Our target was the killer suppression protein HigA, from Bacillota.

Target sequence: MVVVGYGNNRTKKLCSDYKQARKLLGDLAAEKLFAALNFIENASTLNDVACFPAYHLHQLLGTQKDHFALDLGRKLGYRMTIKPDPPLSREDNNLDFNSKCSKVKCIIVVEVSNHYE

Starting antibody Fv: VH: QVQLQQSGPEVVKPGASVKMSCKASGYTFTRHGMHWVRQKPGQGLDWIGYIYSRLDKIDYDEKFKGKATLTSDTSTSTAYMELSSLRSEDTAVYYCARAIEYDGDDLRFDYWGQGTLVTVSS VL: DIVMTQSPDSLAVSLGERVTMNCKSSQSLYVDYYKKNVLAWYQQKPGQSPKLLIYWASTRFSGVPDRFSGSGSGTDFTLTISSVQAEDVAVYYCQQFYDRHTFGGGTKLEIK

Structure prediction before any mutation:
Amino acid sequence: MVVVGYGNNRTKKLCSDYKQARKLLGDLAAEKLFAALNFIENASTLNDVACFPAYHLHQLLGTQKDHFALDLGRKLGYRMTIKPDPPLSREDNNLDFNSKCSKVKCIIVVEVSNHYE
Amino acid sequence: QVQLQQSGPEVVKPGASVKMSCKASGYTFTRHGMHWVRQKPGQGLDWIGYIYSRLDKIDYDEKFKGKATLTSDTSTSTAYMELSSLRSEDTAVYYCARAIEYDGDDLRFDYWGQGTLVTVSS
Amino acid sequence: DIVMTQSPDSLAVSLGERVTMNCKSSQSLYVDYYKKNVLAWYQQKPGQSPKLLIYWASTRFSGVPDRFSGSGSGTDFTLTISSVQAEDVAVYYCQQFYDRHTFGGGTKLEIK
């Protein structure tokens, strides 16, 4: 099972308080957020998330290369940004995508945002 | 039109600090990251770091940690860089550059400031 | 760290000549998720700041003349100017933004 932590109190509150998530994100986005969190918490490794096509899990670029993002519903525009804890080593980061995701059993939620806003 | 207007040249002595500015106009300042790049005389480009003010994200290249400090003022759409403990090898032009996105899907630098020349001399 | 190596360091050509310059990265810049190479080219004319020319290895930025083109994949990239004009006198830099940001050392273009 993947352990889920939170990078700040705002993100923790958003991901822990369904009523607050509905207020801030709207009903559908909050539903998708909590479904994704439940899926991740029941995954054996992050690779289970990588293998679920609807999430479009991918590694970010540039200054956020140590972060991953997944989609929270097709046309909603929200996404969850996460990072492995501990960070992937340089050697593990050179593995193919599914192999590196299989190394990840603990993640930190960095933010939930409307990426296209 | 997008413009990045940087503060004027600085001439300082070794050991001093300088704080330079990059004033943005023509776009929503808080929706883009601001990056800083150093160019020593006759040399190439070195990425220094970035600031994204909407989420208070700041990061630096390792060799500039402790040397550069990035801040911003969203009410004036202005980014700042302070360089401390200046030495002669810090003599360079310092550019600000806008990234087209704040996060990791597309980080090309589409607009650049005119540069701030910092000269460190005895 | 991804090292970007440009060649040649400088070149001089006649007006109207075709010019190529190379950029090599220490590791692949192709990302399957994006179906693209995470590389940009910048032009810096004497006394000016850099300007974006090419991104995603081969896409011209808005307002860039058709004579500029980018190509390559993986670790080897090329900037081509099909018919050099006097205003193309500059230093050209490649940049990766796959993992942090690093620039090549530049290629200086001069007119004979």

Every structure and every effect on binding that follows came from computation, not from an experiment.

## Mutant 1: H:R31H and H:D105L

We began with two replacements, H:R31H and H:D105L. (H: and L: mark the antibody's heavy and light chains, each numbered sequentially; target residues have no prefix.) H:R31, in CDR-H1, lay against E117 and hydrogen-bonded to its backbone. H:D105, in CDR-H3, made a hydrogen bond to H58 and a salt bridge with R79.

The predicted outcome for engagement of the target was a large loss. The mutant could not be placed reliably on HigA, so there were no new contacts to inspect. Leucine may have been a poor neighbour for those polar residues, but either replacement could have been responsible. The starting antibody remained our working design.

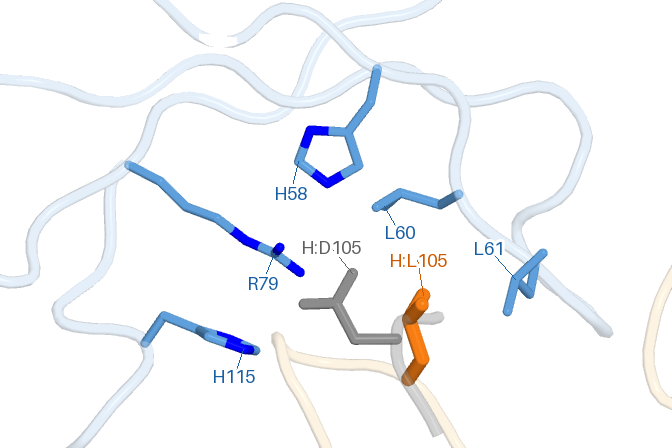
H:D105L laid onto the earlier design's pose near H58 and R79, with the old side chain in gray, the new one in orange and target residues in blue. Throughout, dashed lines are the polar contacts of just the one model drawn; the text goes by what most predictions agree on, which may be fewer bonds.

## Mutant 2: L:V38R and L:R100L

On the light chain, L:V38R was paired with L:R100L. The valine, in CDR-L1, rested against L61, while the arginine, in CDR-L3, shared a backbone hydrogen bond with G62.

Relative to the working design, the pair greatly weakened the modelled association and was dropped. No dependable complex emerged. A long, charged arginine plausibly suited the hydrophobic L61 less well than valine did, although removing L:R100 may also have mattered.

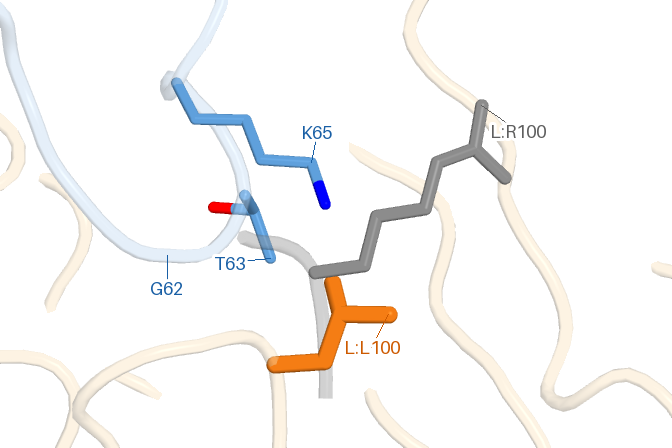
L:R100L beside target residues G62, T63 and K65.

## Mutant 3: H:G104S

Next, H:G104S gave a side chain to a CDR-H3 glycine whose backbone was hydrogen-bonded to that of L61.

With this replacement, predicted affinity stayed about where it was, and we kept the glycine. The serine lacked the L61 bond and only grazed Q64 and H115. Next door, H:D103 gained a hydrogen bond to S113 but came close to the like charge of E111. Presumably the gains and losses roughly cancelled.

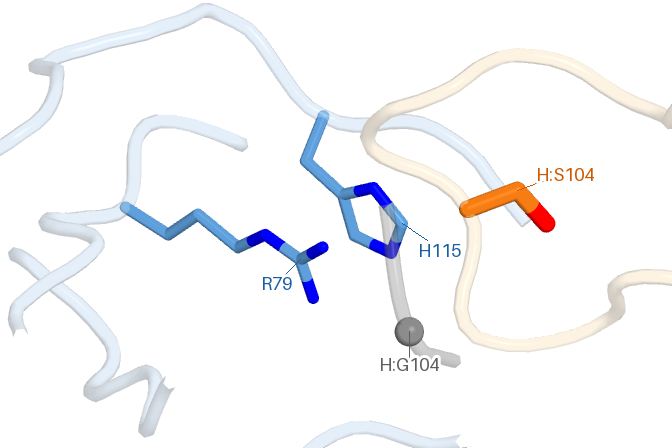
H:G104S near R79 and H115, with the old binder laid onto the new pose.

## Mutant 4: L:Y33L

L:Y33L exchanged an aromatic ring for a branched aliphatic side chain. The tyrosine, in CDR-L1, had leaned against H58.

The computed effect was strongly unfavorable for binding, so the tyrosine stayed. The mutant had no trustworthy position on the target, and here we could attribute that to a single replacement. Hydrophobicity alone was apparently not enough: H58 may have needed the flat ring, its hydroxyl, or both.

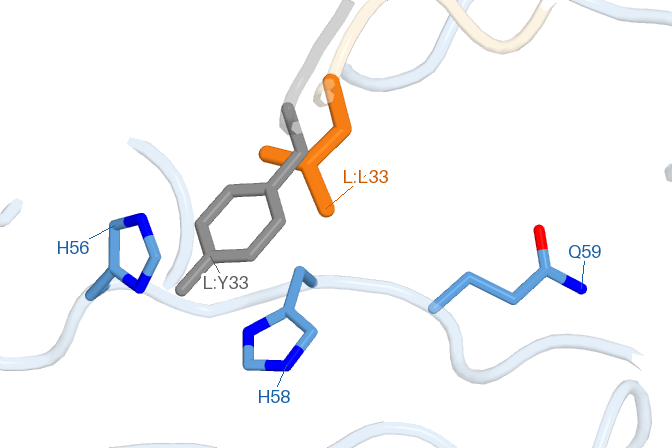
L:Y33L beside target residues H56, H58 and Q59.

## Mutant 5: L:Y33A and L:D99F

L:Y33A cut that same partner of H58 down to a methyl group. With it came L:D99F, at a CDR-L3 aspartate that only brushed G62 and K65.

This mutant was predicted to underperform the working design by a wide margin and was set aside. Its binding arrangement was unresolved. Losing the tyrosine again was a likely cause, though we could not separate that from adding a bulky phenylalanine.

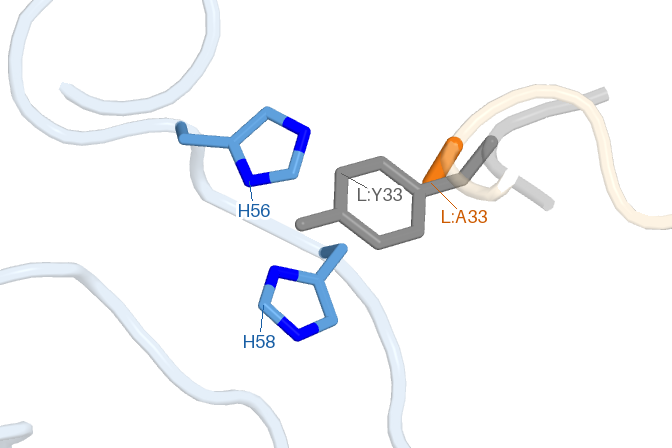
L:Y33A beside target residues H56 and H58.

## Mutant 6: H:R31D and H:D105S

Now we returned to the first two positions, with H:R31D and H:D105S. Recall that the arginine contacted E117, and the aspartate engaged H58 and R79.

The expected effect was stronger binding, and this mutant became the working design. H:D31 made no lasting contact, but H:S105 settled against L61 and hydrogen-bonded to its backbone. H:D103 now lay against H58 while still pairing with R79, and L:Y98 gained contact with L61. Perhaps a small, neutral serine let CDR-H3 sit more comfortably, with one aspartate serving both H58 and R79. Since the replacements came together, neither could take sole credit.

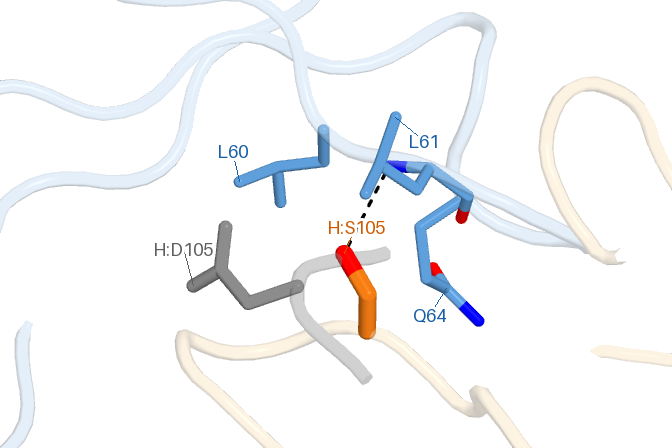
H:D105S near L60, L61 and Q64, with the old binder laid onto the new pose.

## Mutant 7: H:D103T

H:D103T put a neutral, branched residue in place of that aspartate. H:D103 touched and hydrogen-bonded to H58, and it held R79 through both a salt bridge and a hydrogen bond from its own backbone.

For engagement of the target, the computed outcome was a severe loss, and the aspartate was retained. Threonine made only glancing contact with L60 and R79, and a hydrogen bond from H:Y50 to Q64 also disappeared. A hydroxyl probably could not stand in for a carboxylate that served two partners.

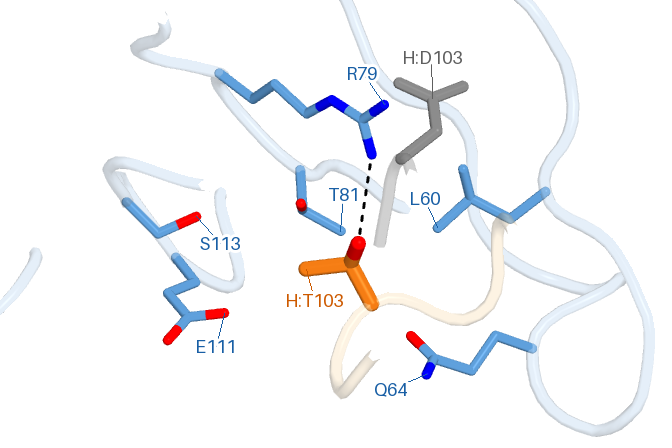
H:D103T near L60, Q64 and R79, with the old binder laid onto the new pose.

## Mutant 8: H:D103E and H:S105D

H:D103E kept the charge facing H58 and R79 but lengthened the side chain by one carbon. Alongside it, H:S105D restored aspartate where serine had been bonded to L61.

Compared with the working design, the predicted association was much weaker, and neither replacement was kept. H:E103 retained only the backbone hydrogen bond to R79. H:D105 still bonded to L61 and touched L60 and L61, and the H:G104 backbone gained a bond to Q64. However, the bond from H:Y50 to Q64 and the salt bridge from H:K57 to D66 were gone. The disturbance seemed to have spread beyond CDR-H3.

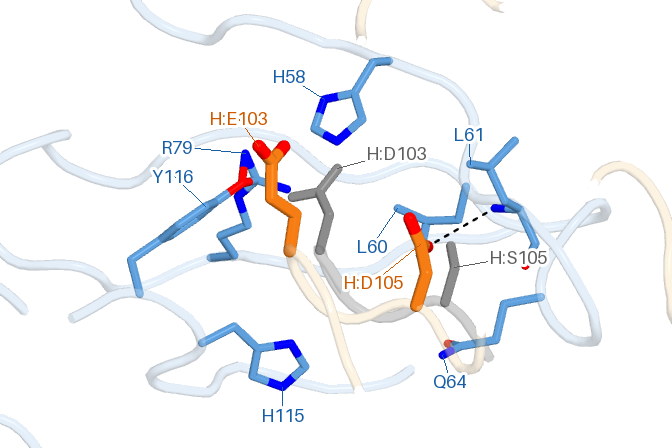
H:D103E and H:S105D among target residues including H58, L60, L61 and R79.

## Mutant 9: H:S105T and L:Y33L

Here H:S105T added a methyl group to the serine at L61. It came with L:Y33L, at a tyrosine that by now both touched H58 and hydrogen-bonded to it.

With these replacements, modelled affinity fell sharply, leaving the working design unchanged. No convincing bound structure was found. Because L:Y33L had been so damaging alone, it could account for the result, and we learned little about threonine.

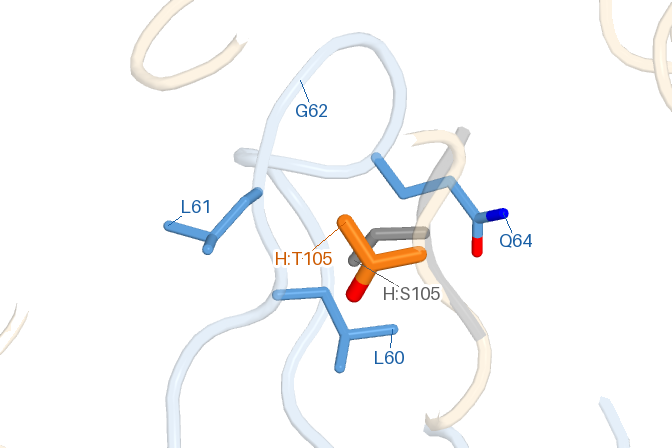
H:S105T beside target residues L60, L61, G62 and Q64.

## Mutant 10: L:Y98N

In CDR-L3, L:Y98N replaced another tyrosine with a small amide. L:Y98 lay against L61 and K65, and its backbone hydrogen-bonded to that of G62.

The predicted effect was favorable for binding, and L:Y98N joined the working design. Asparagine preserved the G62 bond and traded the packing for a hydrogen bond to K65. A polar partner may have suited the lysine better, while other antibody residues still covered L61.

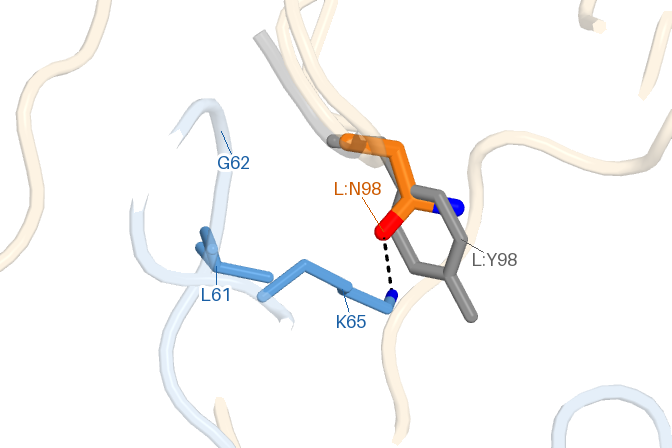
L:Y98N beside target residues L61, G62 and K65.

## Mutant 11: H:D103E

Then came H:D103E on its own. The aspartate still had its contacts with H58, and its salt bridge and backbone bond with R79.

The antibody carrying glutamate underperformed the working design in predicted binding and was not taken forward. H:E103 merely skimmed H58, L60 and R79. The charge was unchanged, so the likely problem was geometry: in this version of the loop, the longer side chain did not reproduce aspartate's bonds.

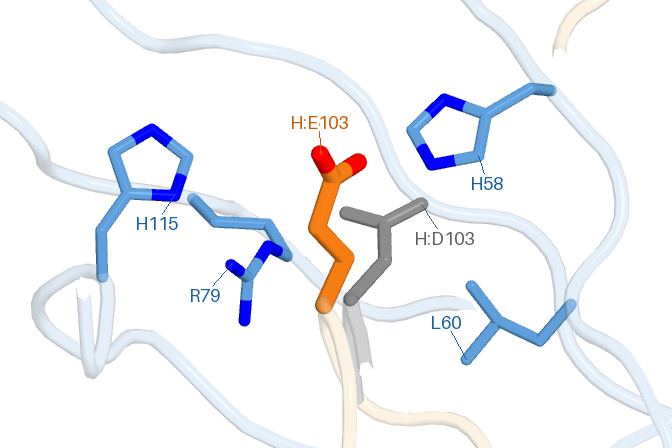
H:D103E beside target residues H58, L60, R79 and H115.

## Mutant 12: H:G33I and H:E101M

H:G33I in CDR-H1 and H:E101M in CDR-H3 introduced two hydrophobic side chains. Neither original residue had any consistent contact with the target.

Binding was expected to get stronger, and both replacements entered the working design. H:I33 nestled against Q64, H:M101 just reached E117, and H:K57 gained a hydrogen bond to H67. Isoleucine may have filled space that glycine left empty, and removing a negative charge near E117 may have helped too. Their separate contributions remained unknown.

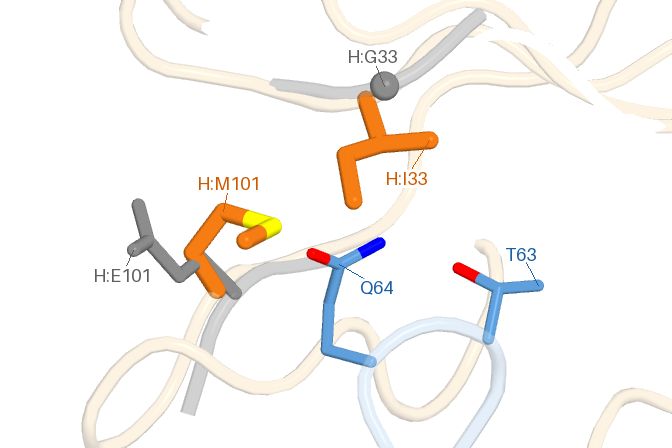
H:G33I and H:E101M with target residues T63 and Q64.

## Mutant 13: L:D99P and L:R100H

Back in CDR-L3, L:D99P and L:R100H changed two neighbours. The aspartate now rested against K65, and the arginine still made its backbone bond with G62.

The modelled outcome was a major loss of target engagement, and the pair was discarded. The complex was too uncertain to read contacts from. Proline restricts the backbone and could have distorted the stretch that held G62, but histidine's shorter reach and mostly neutral state were possible causes too.

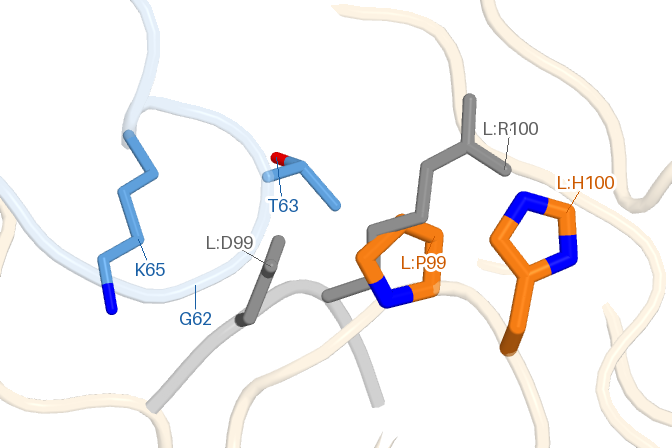
L:D99P and L:R100H laid onto the earlier design's pose near G62, T63 and K65.

## Mutant 14: L:R100K

L:R100K changed that arginine alone, exchanging one positive side chain for another at a residue that met G62 through its backbone.

Relative to the working design, the computed association was essentially unaltered, and arginine stayed. Lysine made the same backbone bond, which suggested that the guanidinium group itself was dispensable. Whether the positive charge mattered remained open, since leucine and histidine had each come with a second replacement.

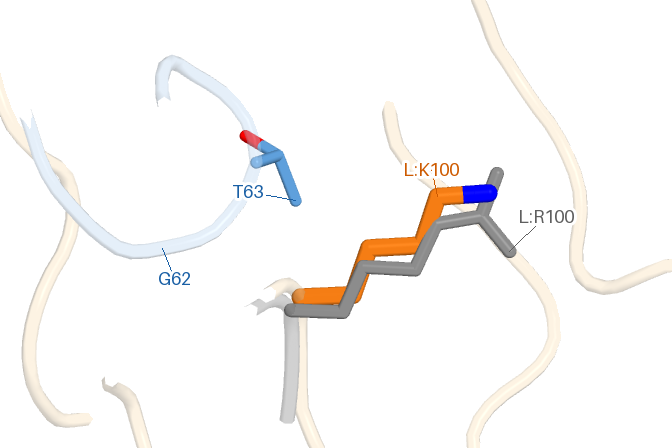
L:R100K beside target residues G62 and T63.

## Mutant 15: H:Y102L and H:D103E

This mutant combined H:Y102L with H:D103E. The tyrosine had only faint contact with E117, while the aspartate held H58 and formed its salt bridge with R79.

With the pair, predicted affinity remained roughly level, and the working design stood. H:L102 had no persistent contact. H:E103 gave up H58, but this time it kept the salt bridge and lay against R79 and Y116. The neighbouring leucine may have made room for glutamate, although H:G33I and H:E101M had also arrived since glutamate was last tried.

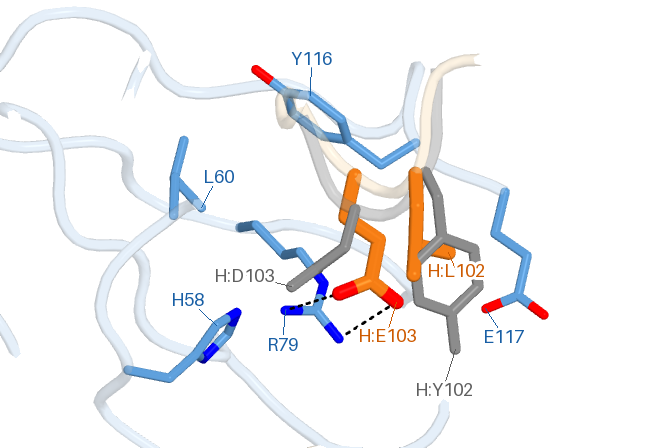
H:Y102L and H:D103E among target residues including H58, R79, Y116 and E117.

## What the predictions favored

The best design overall was mutant 12, which carried H:R31D, H:G33I, H:E101M, H:D105S and L:Y98N. It was predicted to bind far better than the starting antibody, with a confidently modelled interface.

Final sequences: VH: QVQLQQSGPEVVKPGASVKMSCKASGYTFTDHIMHWVRQKPGQGLDWIGYIYSRLDKIDYDEKFKGKATLTSDTSTSTAYMELSSLRSEDTAVYYCARAIMYDGSDLRFDYWGQGTLVTVSS VL: DIVMTQSPDSLAVSLGERVTMNCKSSQSLYVDYYKKNVLAWYQQKPGQSPKLLIYWASTRFSGVPDRFSGSGSGTDFTLTISSVQAEDVAVYYCQQFNDRHTFGGGTKLEIK

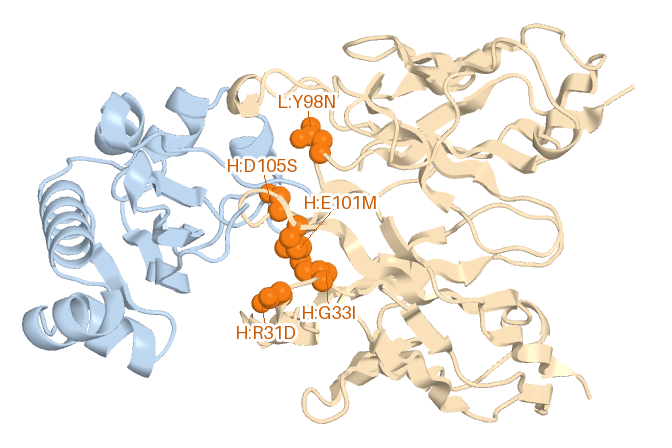
The whole final complex, with the target in pale blue, the binder in pale orange and side chains that differ from the start as orange spheres.

So what did HigA want from a binder? The predictions favored a close fit around its loop from H58 to H67, together with a salt bridge to R79. H58 was best served by tyrosine at L:33 and aspartate at H:103, which also paired with R79. L61 was surrounded by the nonpolar surfaces of L:V31, L:Y34 and H:L107, with a small serine at H:105 bonding to its backbone. G62 was held by the backbones of L:F97, L:N98 and L:R100, so loop shape probably mattered there. Asparagine was preferred to tyrosine at L:98, beside K65, and either arginine or lysine served at L:100.

Further along, T63 met H:W47, H:Y50 and H:D106, and Q64 met H:Y52 and the hydrophobic H:I33. H:K57 engaged Q64, D66 and H67, while H:R54 paired with E111 and H:L55 touched V110. Of these positions, only H:33 was varied, so the rest were supported by modelled contacts alone.

The predictions argued most directly against removing the tyrosine at L:33 or the carboxylate at H:103, where even glutamate was tolerated in only one setting. More tentatively, because the evidence came from paired replacements, they discouraged leucine at H:105, arginine at L:38 beside L61, and proline in the CDR-L3 stretch that held G62.